Swaps in a minibinder for an ant clock-controlled protein

The target is a circadian clock-controlled protein from the ant Ooceraea biroi, or possibly one domain of it.

Target sequence: MYKLRKRSPNSVDPMLYKADLNLYSGILKYLSVLERYGDATLTYDGRILKMDVGFVFKFLQVTYNYILKMGLFDLNGRILATTKDVRSKISVMFNTTEYTLGLNKLEIQTPGRIKVILKNKNGGTDWINTAIANIIIPFLQSTITSNVQIQATNAIRMYFNEINRIIVPHKVFPGIFENQLLKCT

Starting binder, 66 residues: MPDDRIRIYFVAMPDFKSEEERQAFADEFIRENGTTDPNIAVVVLPLSEYHRMIDHLRKNGLLPPN

Structure prediction before any mutation:
Amino acid sequence: MYKLRKRSPNSVDPMLYKADLNLYSGILKYLSVLERYGDATLTYDGRILKMDVGFVFKFLQVTYNYILKMGLFDLNGRILATTKDVRSKISVMFNTTEYTLGLNKLEIQTPGRIKVILKNKNGGTDWINTAIANIIIPFLQSTITSNVQIQATNAIRMYFNEINRIIVPHKVFPGIFENQLLKCT
Amino acid sequence: MPDDRIRIYFVAMPDFKSEEERQAFADEFIRENGTTDPNIAVVVLPLSEYHRMIDHLRKNGLLPPN
């Protein structure tokens, strides 16, 4: 724990007031609103096809409930946070020997600008609302980044697992699979 | 989305003539006395704003009387 007391260069010790801010029931919305951006790159090393593609989340929204404990009382409220144009890069690999898709990497840019609106039960505490908004921005930047990373990664891998399951039955019956590939080419 | 708990230290400092001076002092104070703990936040504010905050909380029944 770090001491917050300022030393002797100040003629008066700073006054301190402690509060606890609890955030809960967070919801992230608009993960499916994507646009492709930039050039896609494709590389091949003789066995693995690798494709790198950029996406942008045009709009992301997070809501939280909060409790601010101040002395003997609690302030309750709700947080609405929005950010725009969050860039991401996805790297996909296809193993040309095994006929399997894999997610190599998903990178999410940390949101640089987050707009925060607080609504509390008692209203009229603009100073406190401003302070809370400034405090939670680093948490929101980190939490949005990690949560988008986890949710998008899981969703993509589940989708790839489903695709790979279809391809694998074709490998078990190579004659049928080879005939269908020739028809498609 | 994960839950979180943030301990907030409201630190009252002498009043400044401008917001620029206040922000510069706050930035230096946090740099010298801050923490890398993501669950701790330090808010530096003028003494007049600190008193306004406390008075507002009392008027709304959110703090005990004097």

The site centres on target residues Y17 to L23, whose backbone pairs with the binder's first strand and the following loop, with largely hydrophobic surfaces alongside. All structures and outcomes here are computed predictions, not laboratory measurements. Each design is made from the best so far, called the reference, and compared with it.

1. Problem: Binder R52, in the second helix, has no lasting contact with the target. Is binding predicted to be weaker or stronger with R52E? Solution: Stronger, and this becomes the reference. The binder shifts, bringing its F10 against target A19 and W127, while its L57 leaves target I128. E52 has no lasting contact either, so the charge reversal probably acts indirectly.

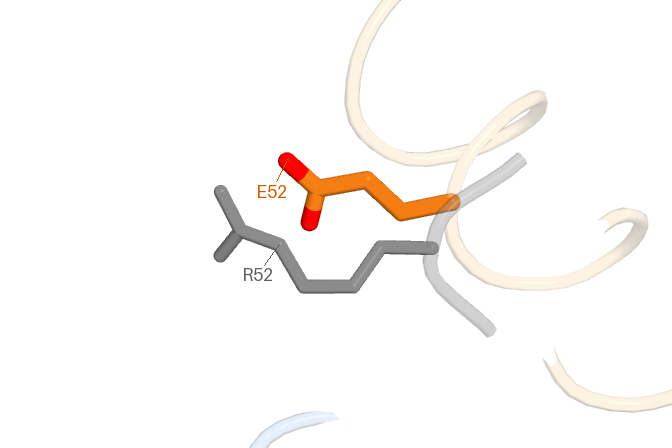
R52E, old side chain gray and new orange, with no target residue (blue in other close-ups) near enough to draw. The close-ups each come from a single predicted structure, whose polar contacts are dashed; the text counts only contacts that most of the models share.

2. Problem: The binder's terminal M1 nestles among target G26, I27, L28, V62, Y64, T143 and N147. Does M1Y help or harm? Solution: It greatly harms predicted binding and is dropped. Tyrosine gains a backbone hydrogen bond to target G26 but rests against only G26 and N147, and binder P2 loses its hydrogen bond to target Y64. The rigid ring probably cannot fit where flexible methionine does.

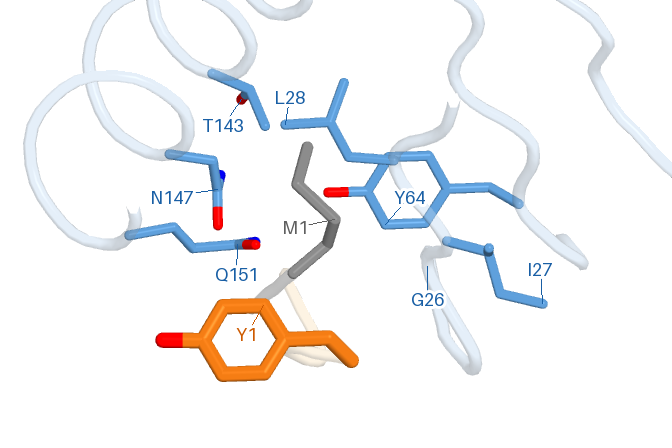
M1Y with target G26, I27, L28, Y64, T143 and N147.

3. Problem: Binder I54, in the second helix, rests on target Y17. What is the expected effect of I54L? Solution: Essentially none, so the reference stays. Leucine only grazes Y17, suggesting that close packing here contributes little.

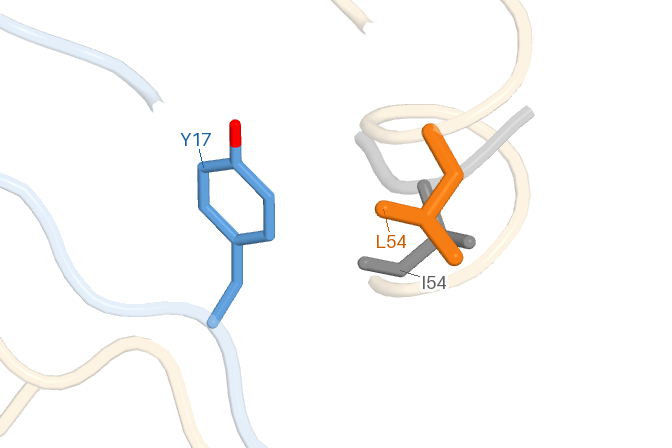
I54L with target Y17.

4. Problem: Binder loop residue F10 shares a backbone hydrogen bond with target Y17 and lies against Y17, A19, M70 and W127. Does F10K favour or disfavour binding? Solution: It strongly disfavours predicted binding and is discarded. The binder can no longer be placed reliably, so its contacts are unknown. Burying a charge among these largely hydrophobic neighbours is probably costly.

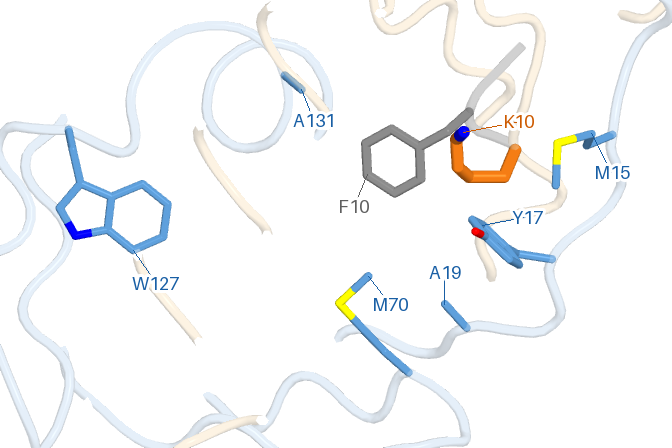
F10K with target M15, Y17, A19, M70, W127 and A131.

5. Problem: Binder A12, in the same loop, touches target M15 and hydrogen-bonds to its backbone. Is modelled binding weaker or stronger with A12E? Solution: Stronger, and the swap is kept. Glutamate merely brushes M15, but the binder resettles, placing its L45 on target I135, its L47 on target Y17 and its Y50 on target M70. This packing may outweigh the losses, which include binder F10's contacts with target A19 and W127.

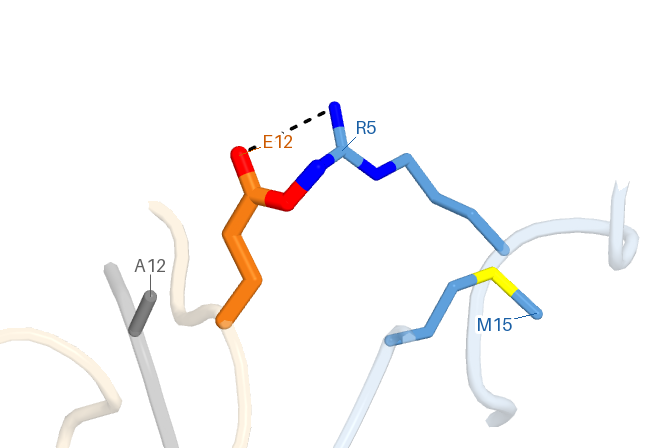
A12E with target R5 and M15.

6. Problem: In the binder's helices, F29 lies on target L16, E32 grazes target K3, and I54 now meets target F73. Do F29W, E32V and I54W together help or harm? Solution: They harm predicted binding severely, and none is kept. Binder W29 and V32 have no lasting partners, while W54 meets target M15. The binder moves, separating its L45 and L47 from target I135 and Y17. Tryptophan's bulk may be responsible, but no swap is tested alone.

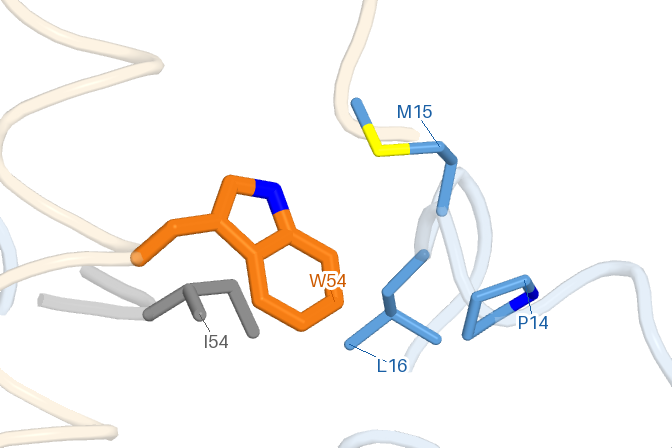
I54W with target P14, M15 and L16, the old binder overlaid on the new pose.

7. Problem: Binder F25, in the first helix, makes no consistent target contact. What effect is expected from F25W? Solution: Binding is expected to fall sharply, so the reference stands. Tryptophan finds no partner either, yet the binder shifts and its L45 and L47 again leave target I135 and Y17. The larger ring may disturb the binder's own packing.

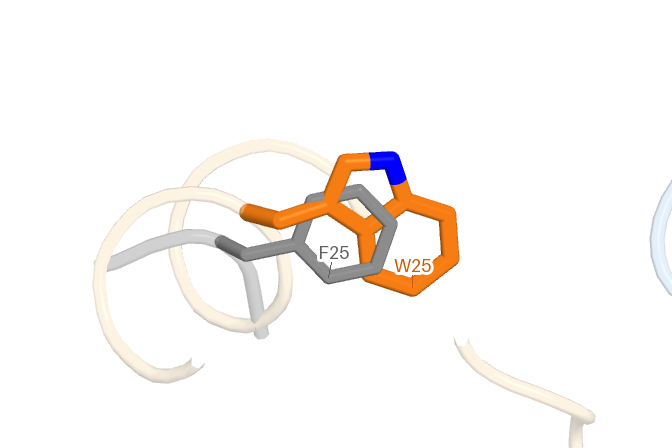
F25W, the old binder overlaid on the new pose, with no target residue near enough to draw.

8. Problem: Binder D4, in the first strand, pairs with the backbone of target L23 and touches L23 and F139. In the binder's first helix, E28 has no regular partner and E32 skims target K3. Do D4E, E28Q and E32L favour or disfavour binding? Solution: They heavily disfavour it in the prediction and are dropped. Binder E4 keeps the old contacts, Q28 grazes target M1, and L32 has no partner. Binder L45, L47 and Y50 lose the packing gained in design 5, a plausible cause that cannot be traced to one swap.

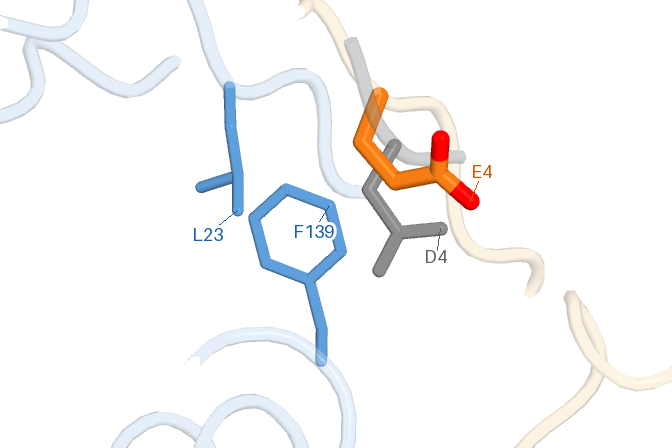
D4E with target L23 and F139.

9. Problem: On the binder's first strand, I6 pairs with the backbone of target L21 and touches L21 and I135, while Y9 meets target L16 and K18. Binder Y50, in the second helix, rests on target Y17 and M70. Is binding weaker or stronger with I6L, Y9I and Y50M? Solution: It is predicted to be far weaker, and the reference holds. No dependable arrangement emerges. Reshaping these side chains together, with the loss of both rings, probably removes too much packing.

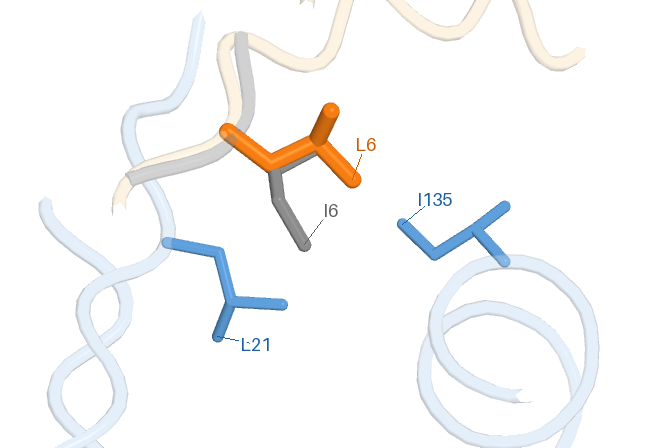
I6L with target L21 and I135.

10. Problem: Binder D4 pairs with target L23 and touches F139, and binder loop residue V11 brushes target M15 and L16. Binder H56, in the second helix, lies on target W127 and I128, hydrogen-bonding to the latter's backbone. Do D4R, V11P and H56N help or harm? Solution: They help predicted binding, and all enter the reference. Binder R4 preserves the old contacts, P11 has no lasting partner, and N56 hydrogen-bonds to target N129. Binder Y9 gains target M15, and binder F10 gains target K18 and A19. Proline may steady the loop, though the credit belongs to the set.

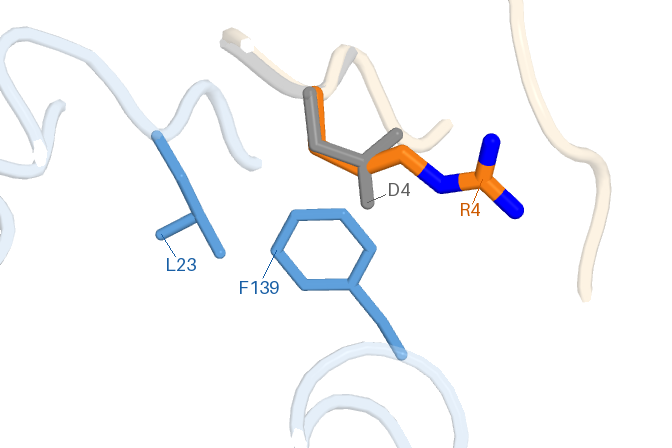
D4R with target L23 and F139.

11. Problem: Binder D55, in the second helix, has no regular target partner. What should be expected of D55E? Solution: No appreciable change in predicted binding, so D55 stays. Glutamate keeps the charge and likewise finds no partner, which probably explains the tie.

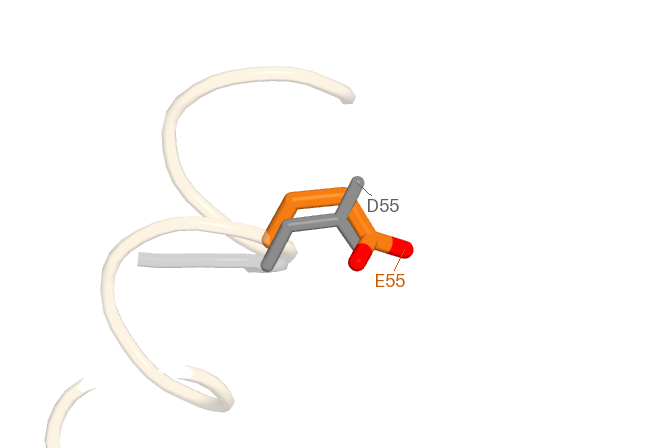
D55E, with no target residue close enough to show.

12. Problem: Binder loop residue S18 makes no persistent target contact. Does S18T favour or disfavour binding? Solution: It is predicted to do neither and is not kept. Threonine adds no contact, so its extra methyl group presumably lies outside the interface.

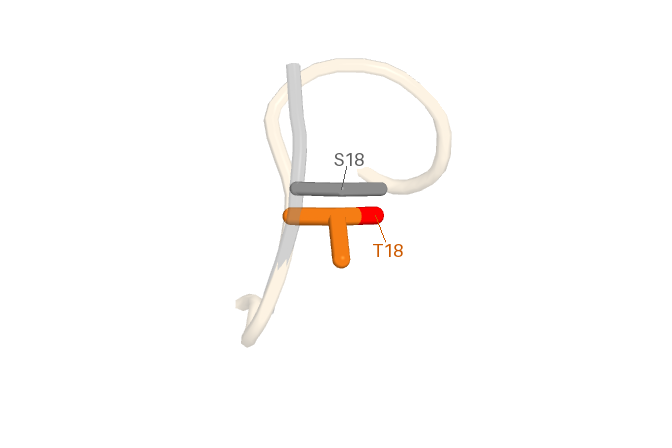
S18T, with no target residue within drawing range.

13. Problem: Binder N33, in the first helix, lightly touches target P14 and M15. Is computed binding weaker or stronger with N33Y? Solution: Neither, and the reference is unchanged. Tyrosine finds no stable partner, and the faint contacts it gives up apparently matter little.

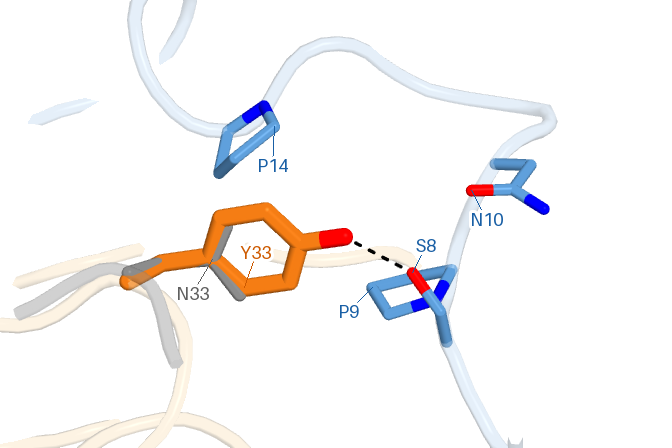
N33Y with target S8, P9, N10 and P14.

14. Problem: Binder R5, in the first strand, grazes target L21 and N22. Does R5K help or harm predicted binding? Solution: Neither, really, so R5 remains. Lysine keeps the positive charge and the same glancing contacts, probably leaving the interface much as it is.

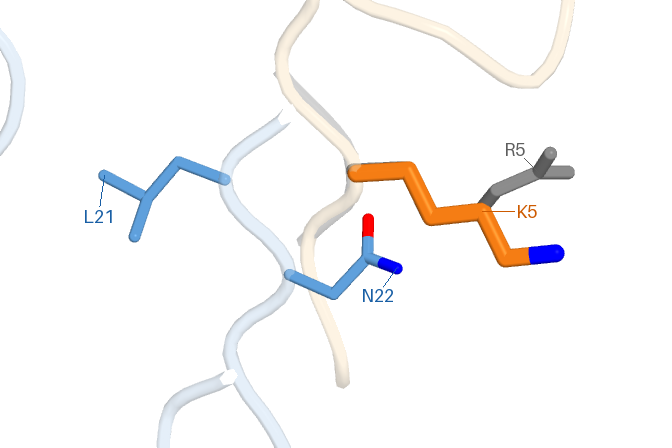
R5K with target L21 and N22.

15. Problem: Binder N60, in the second helix, leans on target W127. What is the expected effect of N60V? Solution: Little or none, and the swap is set aside. Valine also rests on W127. Binder N56 loses its hydrogen bond to target N129, suggesting that the bond is dispensable or its loss is offset.

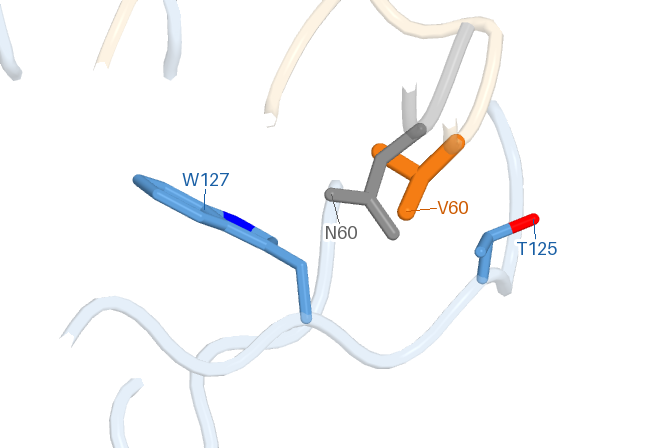
N60V with target T125 and W127.

16. Problem: Binder R4 pairs with the backbone of target L23 and lies against L23 and F139. Does R4K favour or disfavour binding? Solution: It does neither in the prediction, so R4 stays. Lysine retains these contacts and the charge, probably making it an adequate substitute, although binder P64 leaves target F73.

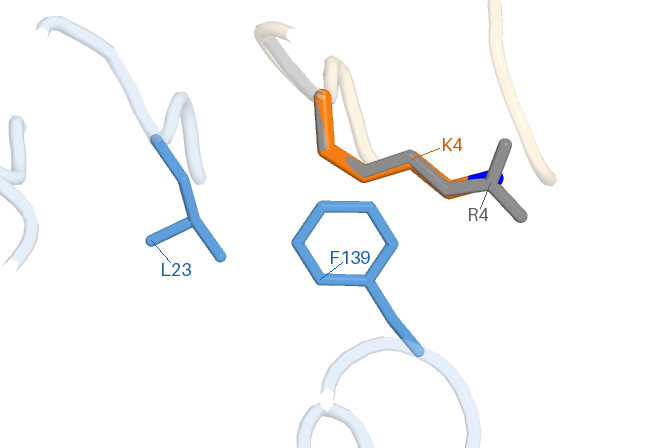
R4K with target L23 and F139.

The best overall is design 10, carrying D4R, V11P, A12E, R52E and H56N. Its interface is confidently modelled, and it is predicted to bind far better than the start.

Final binder: MPDRRIRIYFPEMPDFKSEEERQAFADEFIRENGTTDPNIAVVVLPLSEYHEMIDNLRKNGLLPPN

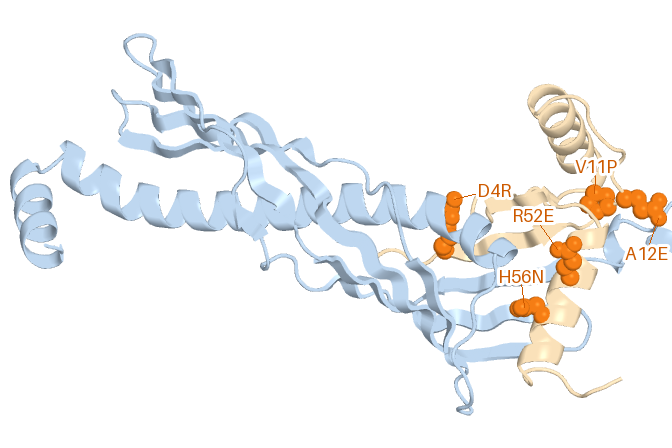
The final complex, target pale blue and binder pale orange, with side chains that differ from the start as orange spheres.

What does this target want from a binder? The predictions favour backbone pairing of binder positions 4, 6, 8 and 10 with target L23, L21, A19 and Y17. They favour flexible methionine at binder position 1 and hydrophobic phenylalanine at 10, while arginine and lysine serve equally at 4. The best design also retains I6 and I8 against target I135, Y9 against target K18, and a salt bridge from its R7 to target D20, though none is tested alone.

Beside the strand, the predictions favour hydrophobic packing of binder L45, L47 and Y50 on target I135, Y17 and M70. They also favour binder glutamates at 12 and 52, probably for indirect reasons, and R4, P11 and N56 as a set. They disfavour tyrosine at binder position 1, lysine at 10, tryptophan at 25, and the combined swaps that dislodge L45 and L47 or replace I6, Y9 and Y50 together.